Q: The target is a RES family NAD+ phosphorylase from a Gemmatimonadales bacterium: MSPAGGRIAWRCFPWNPAALEGASFSSSYLPPGQTVGRFDLHDRPPVRYLAESPEHAIGEALGPFRGTRFRPAYLRQGEHQLALVEVTLAPTLVARIPDCTDPMVLAALGLRPDELAHHDRGLTQAIARRLHQLGAATGNPAGLRWWSALTGGWHTIVVFTNRVREGEVTSGRPRPLEPGDPDVVRTFSVLGIRTR

The starting nanobody, numbered sequentially, is: QVQLVESGGGLVQPGGSLRLSCAASGSLPIFNITGWYRQAPGEQRESVASMTRRGSTDYADSVKGRFTISRDNAKNTVALQMNSLKPEDTAVYYCHAKYVAFDDEYDYWGQGTQVTVSS

The predicted pose of the binder on its target:
């Protein structure tokens, strides 16, 4: 936990160190026209998904390989090595991200857990849109916190990028991931990816 | 990378049928989109058929009514049934899977299998 209620989050992504700010394979990339993520806003400014731990961020990228034998290509997408980046969230932003894993928070927002857990992306995206449209009476939500579909111990932070004030999100320098990285090894254990 | 392995290609006469299959080393139900692309010599790779995680399908206009995509989660395979084949269907066919984790996209491709439609 950061001082004053801030938070450290993580993102794992295919990284090109030469990529310009905002471009594909950069730490700041936001894909235009987001349509497939659980909480994407299809005709609104992009959302950003973040993990609460390094192993969660890596786990999201490695999800397709659950239960398989490790191959070095798992840590790459084509020519681009996966990298991990720390993302610092200011306390003022964190205070505006409701924890939707808490039933009291859901009740206050008029939501049910089964709505957020639904397999239909149209329904879960509609909920994200509804949260994005809420006004000052509900604290002007800047995102939501929810469970990862990969494991019950992991939580995803979703950030509505147009609700971020100047200086509320900062990224560190990405580090490329190797098979021996302790965070990678922990992710292998969680996903059942075997090295032998 | 995810290992996607196509099978079922070959030489067939016009009007004939083939069934392509794609086996995956990763879990197919995790992918947001699975599908088939094809590329003829000198042409750009084009989408032929795709299926979302929820089972919605999309087809290129040139193959609608002739080709059918399906997924078998128990076998961890995706298939393309190709009926009423025409010479213009001649191409290398690639299995494709797209995984979206957070705001990143991960595209995986098979090595391809040749389909040739000729007399």
């Amino acid at each position: 936990m950061s001082p004053a209620g801030g938070r450290i989050a993580w993102r794992c992504f295919p990284w090109n160190p030469a990529a310009l700010e905002g471009a594909s394979f950069s730490s700041s990339y936001l894909p235009p026209g987001q349509t497939v993520g659980r909480f994407d806003l299809h005709d609104r400014p992009p959302v950003r998904y973040l993990a609460e731990s390094p192993e969660h961020a890596i786990g999201e990228a490695l999800g397709p390989f659950r239960g398989t034998r490790f191959r070095p290509a798992y840590l790459r997408q084509g020519e681009h090595q996966l990298a991990l980046v720390e993302v610092t969230l200011a306390p003022t932003l964190v205070a505006r991200i409701p924890d939707c894993t808490d039933p009291m928070v859901l009740a206050a927002l008029g939501l049910r857990p089964d709505e957020l857990a639904h397999h239909d992306r149209g329904l879960t995206q509609a909920i994200a849109r509804r949260l994005h449209q809420l006004g000052a009476a509900t604290g002007n939500p800047a995102g939501l916190r929810w469970w990862s579909a990969l494991t019950g111990g992991w939580h995803t932070i979703v950030v509505f990028t147009n609700r971020v004030r100047e200086g509320e999100v900062t990224s560190g320098r990405p580090r490329p991931l190797e098979p021996g990285d302790p965070d990678v090894v922990r992710t292998f254990s969680v996903l059942g990816i075997r090295t032998r | 990378q995810v290992q996607l392995v196509e099978s079922g290609g070959g030489l067939v006469q016009p009007g004939g049928s083939l069934r392509l299959s794609c086996a995956a080393s990763g879990s197919l139900p995790i992918f947001n989109i699975t599908g088939w692309y094809r590329q003829a010599p000198g042409e750009q790779r084009e989408s032929v058929a795709s299926m979302t995680r929820r089972g919605s399908t999309d087809y290129a206009d040139s193959v609608k009514g002739r080709f059918t995509i399906s997924r078998d989660n128990a076998k961890n395979t995706v298939a393309l049934q190709m009926n009423s084949l025409k010479p213009e269907d001649t191409a290398v066919y690639y299995c494709h899977a797209k995984y979206v984790a957070f705001d990143d996209e991960y595209d995986y491709w098979g090595q391809g299998t040749q389909v040739t439609v000729s007399s």

A: All structures and binding outcomes here are computed, not measured.

Q: The first candidate changes the binder's glycine 26 to serine, isoleucine 30 to proline, asparagine 32 to isoleucine and phenylalanine 102 to leucine. What happens?

A: Predicted affinity is far lower. Originally, Ile30 in CDR1 rests on target Pro64, while Phe102 in CDR3 nestles among target Tyr49, Ala51, His56 and Glu60. The candidate has no reliable placement, so the cause is unclear. The starting design remains the template.

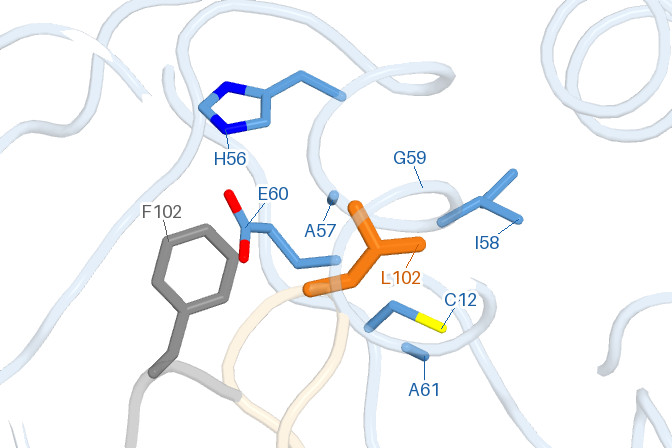
Phenylalanine 102 to leucine, overlaid on the template's pose near target His56 and Glu60, with the old side chain gray, the new orange and target residues blue. Only one of the repeated predictions is pictured each time, with dashes for its possible hydrogen bonds; some don't hold up in repeat predictions, and the text doesn't count them.

Q: What about arginine 54 to aspartate, phenylalanine 102 to leucine, aspartate 104 to threonine and tyrosine 106 to phenylalanine?

A: This is a better predicted binder and becomes the template. Thr104 trades a salt bridge with target Arg11 for hydrogen bonds to it and the Cys12 backbone, and touches Phe13. Phe106 lacks the hydroxyl that bonded to target Cys12 but keeps its other contacts. Leu102 occupies much of the old site, and Asp54 makes no lasting contact. No edit can be credited alone.

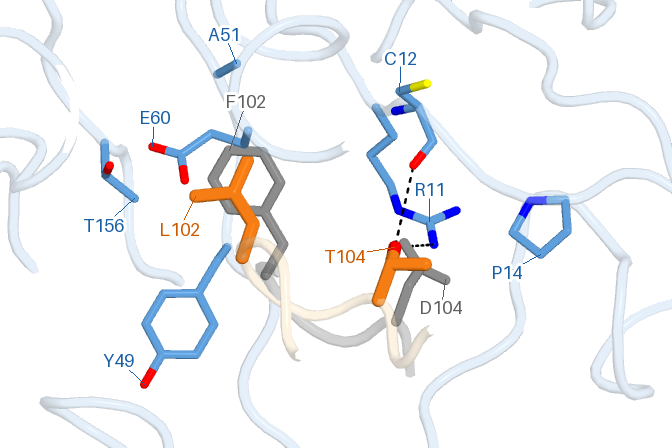
Phenylalanine 102 to leucine and aspartate 104 to threonine, near target Arg11, Cys12 and Tyr49.

Q: And glycine 26 to valine, asparagine 32 to isoleucine, phenylalanine 106 to asparagine and tyrosine 108 to isoleucine?

A: Predicted affinity falls sharply, and the pose is uncertain. The template's Phe106 lies against target Pro14, Ala61 and Leu82, and Tyr108 against target Phe65. Small, polar asparagine may suit that greasy surface badly, though any edit could contribute.

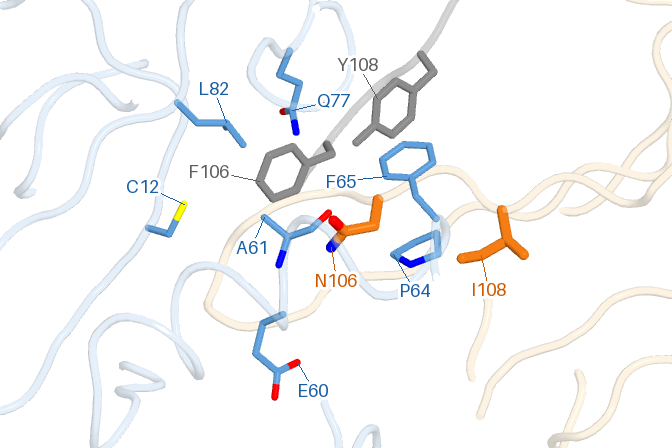
Phenylalanine 106 to asparagine and tyrosine 108 to isoleucine, near target Ala61, Phe65 and Leu82.

Q: What does aspartate 103 to tyrosine do alone?

A: It makes a much poorer predicted binder. Asp103 forms salt bridges with target Arg11 and Arg48 and a hydrogen bond to the Tyr49 backbone. Tyrosine merely leans against target Tyr49. Losing the negative charge between those arginines is the likely cause.

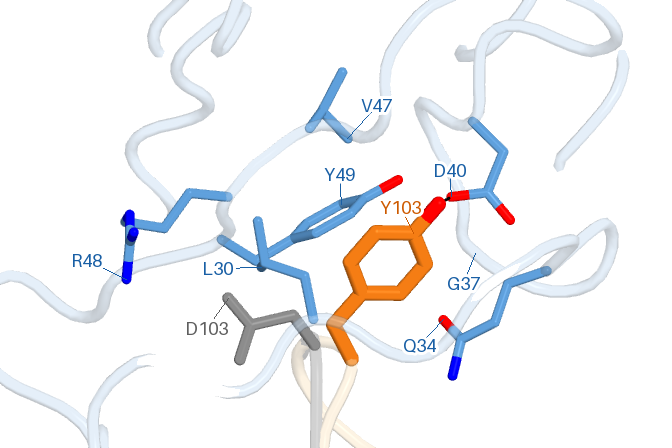
Aspartate 103 to tyrosine, near target Leu30, Arg48 and Tyr49.

Q: How about leucine 102 to isoleucine, aspartate 103 to asparagine, threonine 104 to serine and tyrosine 108 to lysine?

A: Predicted affinity is much lower, with no dependable pose. Asparagine resembles Asp103 in shape but cannot form its salt bridges. That may matter, although the edits also disturb residues touching target Tyr49, Phe13 and Phe65.

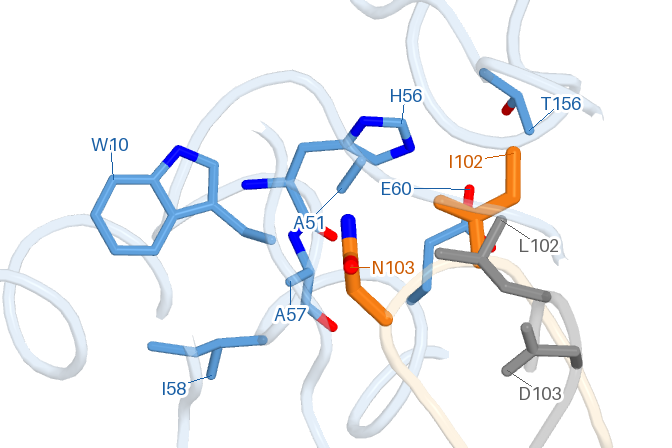
Aspartate 103 to asparagine and leucine 102 to isoleucine, overlaid on the template's pose near target Ala51 and Glu60.

Q: What follows from serine 27 to methionine, arginine 53 to tryptophan, alanine 101 to aspartate and aspartate 107 to histidine?

A: The result is a far poorer predicted binder that cannot be placed reliably. Replacing Arg53 removes a positive charge near target Arg121, but Ala101 touches target Glu60, where aspartate could introduce a fresh repulsion. The edits' effects cannot be separated.

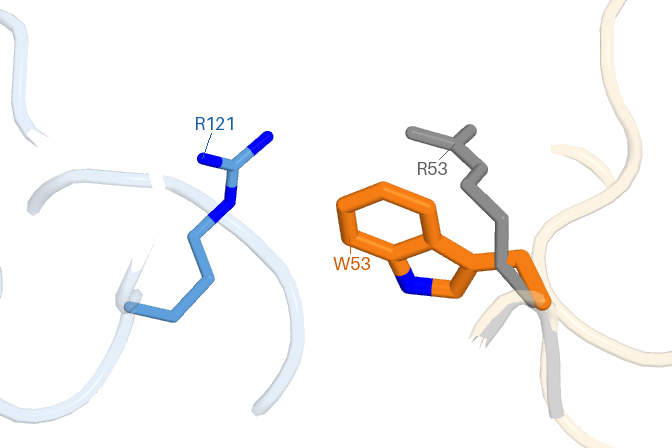
Arginine 53 to tryptophan, overlaid on the template's pose near target Arg121.

Q: And isoleucine 30 to alanine, isoleucine 33 to leucine, aspartate 58 to lysine and valine 100 to isoleucine?

A: Predicted affinity is higher, making this the new template. Ala30 still touches target Pro64, and Ile100 target Val36, while binder positions 33 and 58 have no lasting contact before or after. Elsewhere, binder Gln3 gains a hydrogen bond to the target's Ala73 backbone, and binder Arg53 is no longer close to target Arg121. Those shifts may help, but their source is unclear.

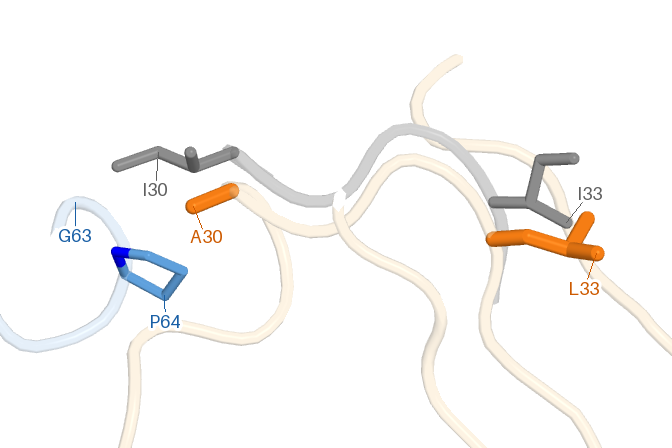
Isoleucine 30 to alanine and isoleucine 33 to leucine, with target Gly63 and Pro64.

Q: What about just phenylalanine 31 to leucine?

A: It is a poorer predicted binder. Both side chains touch target Pro64, though branched leucine may fit it less well than a flat ring. Binder Gln3 also loses its hold on target Ala73.

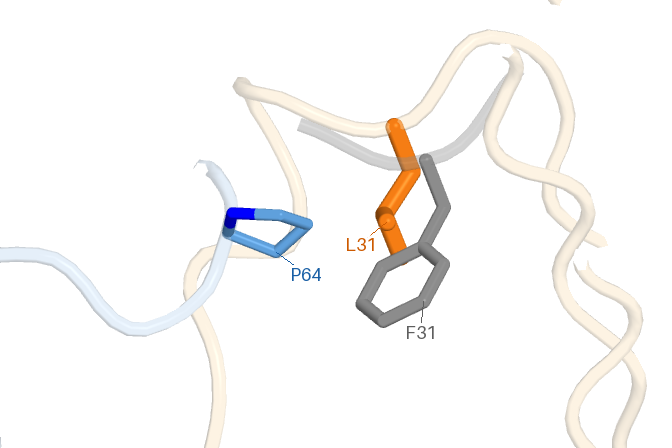
Phenylalanine 31 to leucine, beside target Pro64.

Q: Suppose the edits are leucine 102 to valine, aspartate 103 to glycine, phenylalanine 106 to glutamine and tyrosine 108 to tryptophan?

A: Predicted affinity drops steeply. Val102 and Trp108 reach additional target residues, but Gly103 offers only backbone hydrogen bonds in place of salt bridges, and Gln106 loses target Pro14 and Leu82. The added contacts apparently cannot make up for those losses.

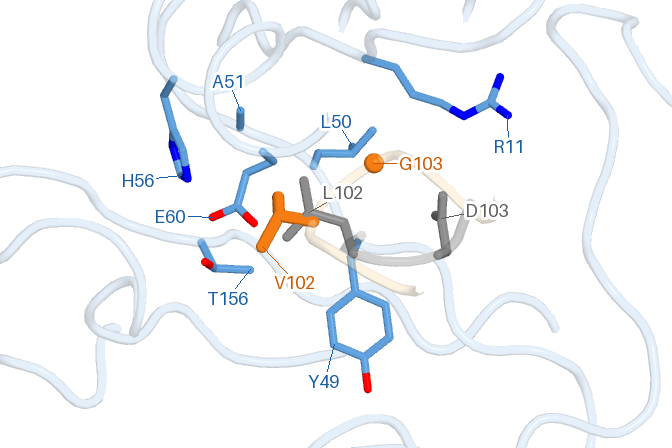
Leucine 102 to valine and aspartate 103 to glycine, near target Arg11, Tyr49 and Glu60.

Q: How does tyrosine 99 to aspartate fare?

A: This is a far poorer predicted binder, without a trustworthy pose. Tyr99 hydrogen-bonds to the backbone of target Glu60 and covers Ala61 and Pro64. Aspartate probably cannot span that surface, and it brings negative charge toward the glutamate.

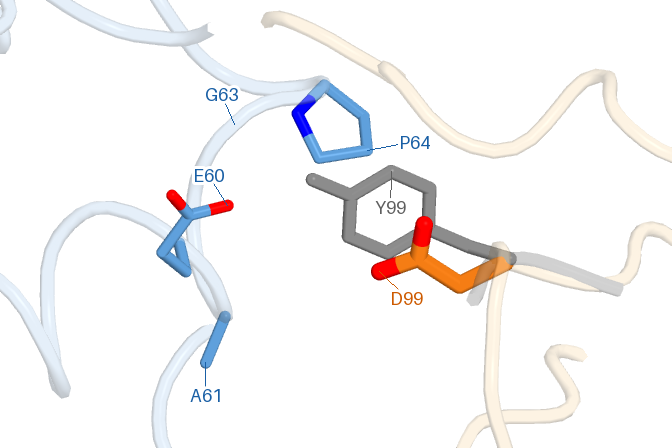
Tyrosine 99 to aspartate, overlaid on the template's pose near target Glu60, Ala61 and Pro64.

Q: And phenylalanine 31 to methionine, isoleucine 100 to valine, leucine 102 to glycine and aspartate 107 to asparagine?

A: Predicted affinity is about the same, and the template stays. Met31 and Val100 keep contact with target Pro64 and Val36 respectively, and Asn107 retains a backbone hydrogen bond to target Gln77. Gly102 only grazes target Tyr49, so a side chain there seems dispensable in this combination, though gains and losses could be cancelling.

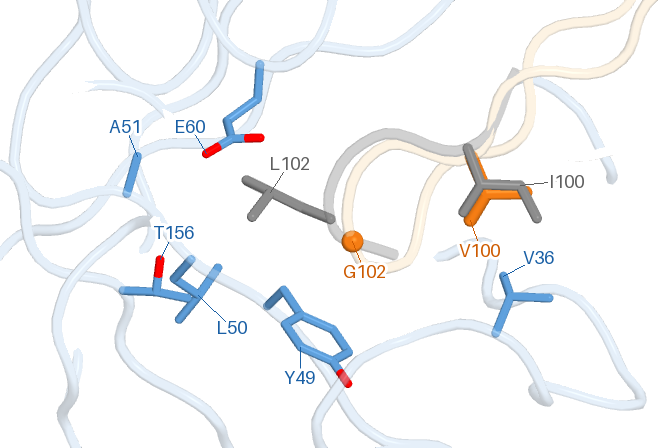
Leucine 102 to glycine and isoleucine 100 to valine, near target Val36, Tyr49 and Glu60.

Q: What about glycine 26 to phenylalanine, tyrosine 99 to valine, alanine 101 to tyrosine and aspartate 103 to alanine?

A: The candidate has far lower predicted affinity and no convincing placement. It removes both Tyr99's ring and Asp103's charge, each already costly to replace alone. Tyr101 might also crowd target Glu60.

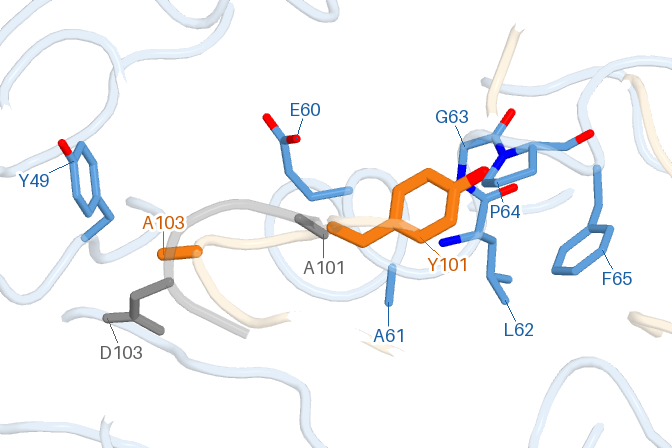
Aspartate 103 to alanine and alanine 101 to tyrosine, overlaid on the template's pose near target Tyr49 and Glu60.

Q: And serine 27 to valine, phenylalanine 31 to serine, leucine 102 to aspartate and tyrosine 108 to valine?

A: A much poorer predicted binder results, in a different pose. Ser31 and Val108 lose touch with target Pro64 and Phe65, while Val27 lies against target Ala61, Phe65 and Leu82. Asp102 leaves target Tyr49 and Glu60, perhaps repelled by the glutamate, and pairs with Arg38 and Arg121. New salt bridges need not mean a better design.

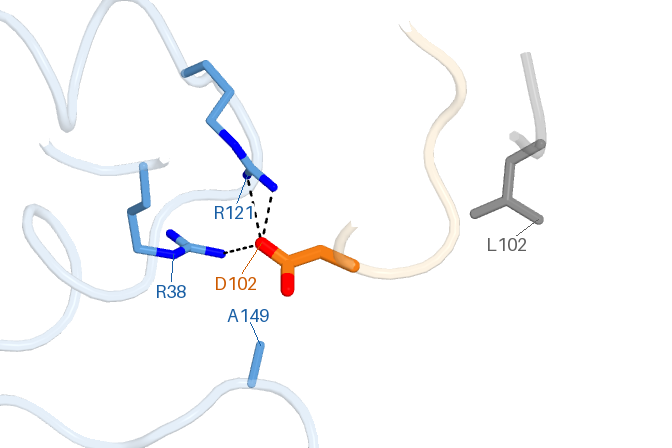
Leucine 102 to aspartate near target Arg38, Arg121 and Ala149, with the template overlaid on the candidate's pose.

Q: What does phenylalanine 31 to methionine do by itself?

A: Predicted affinity is higher, and this becomes the template. Met31 still meets target Pro64, and its flexible, unbranched chain may fit better than phenylalanine or leucine. Binder Gln1 gains hydrogen bonds to the backbone of target Ala73, Arg76 and Gly78. Binder Gln3 releases target Ala73, as it does with Leu31, so that loss alone cannot explain leucine's result.

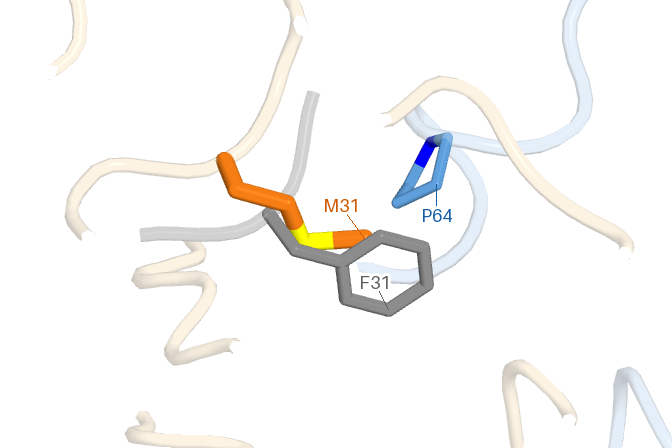
Phenylalanine 31 to methionine, beside target Pro64.

Q: How about leucine 102 to valine, threonine 104 to isoleucine, glutamate 105 to tyrosine and aspartate 107 to proline?

A: It is a far poorer predicted binder, with its pose unresolved. In the template, Thr104 hydrogen-bonds to the target's Cys12 backbone, Glu105 touches target Pro31, and Asp107's backbone bonds to target Gln77. Isoleucine lacks a hydroxyl and proline a backbone NH, so either might break this network.

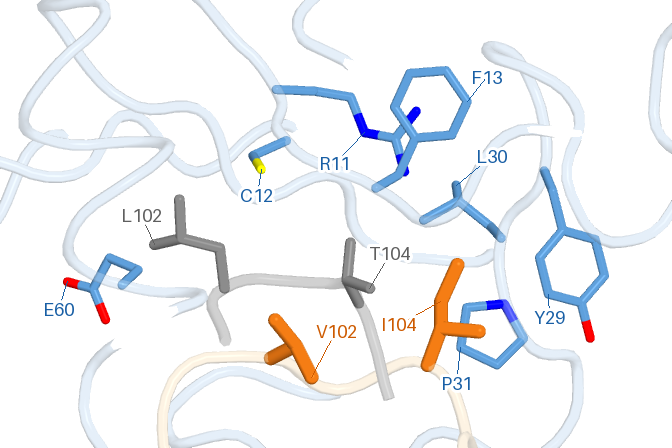
Threonine 104 to isoleucine and leucine 102 to valine, overlaid on the template's pose near target Cys12, Phe13 and Glu60.

Q: Which design is best overall?

A: The template carrying Ala30, Met31, Leu33, Asp54, Lys58, Ile100, Leu102, Thr104 and Phe106 is a far better predicted binder than the start, with a confidently modelled interface: QVQLVESGGGLVQPGGSLRLSCAASGSLPAMNLTGWYRQAPGEQRESVASMTRDGSTKYADSVKGRFTISRDNAKNTVALQMNSLKPEDTAVYYCHAKYIALDTEFDYWGQGTQVTVSS

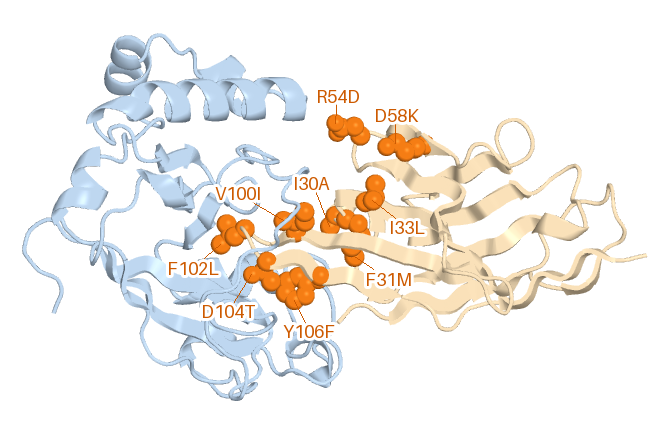
The final complex, with the target pale blue, the binder pale orange and side chains that differ from the start as orange spheres.

Q: What does this target want from a binder?

A: The predictions favor an interface carried mainly by CDR3. Single edits support keeping negatively charged Asp103 between target Arg11 and Arg48, and Tyr99 across target Glu60, Ala61 and Pro64. In CDR1, they favor methionine at 31 against target Pro64, ahead of phenylalanine and then leucine.

Combined edits suggest, less firmly, a hydrogen-bonding threonine at binder position 104 beside target Cys12, an aromatic ring at 106 against target Pro14 and Leu82, and nonpolar residues at 100 to 102, with some freedom of size at 102. The predictions argue against removing the charge at 103, putting small polar groups at 106, or placing acids at 99, 101 or 102, near target Glu60.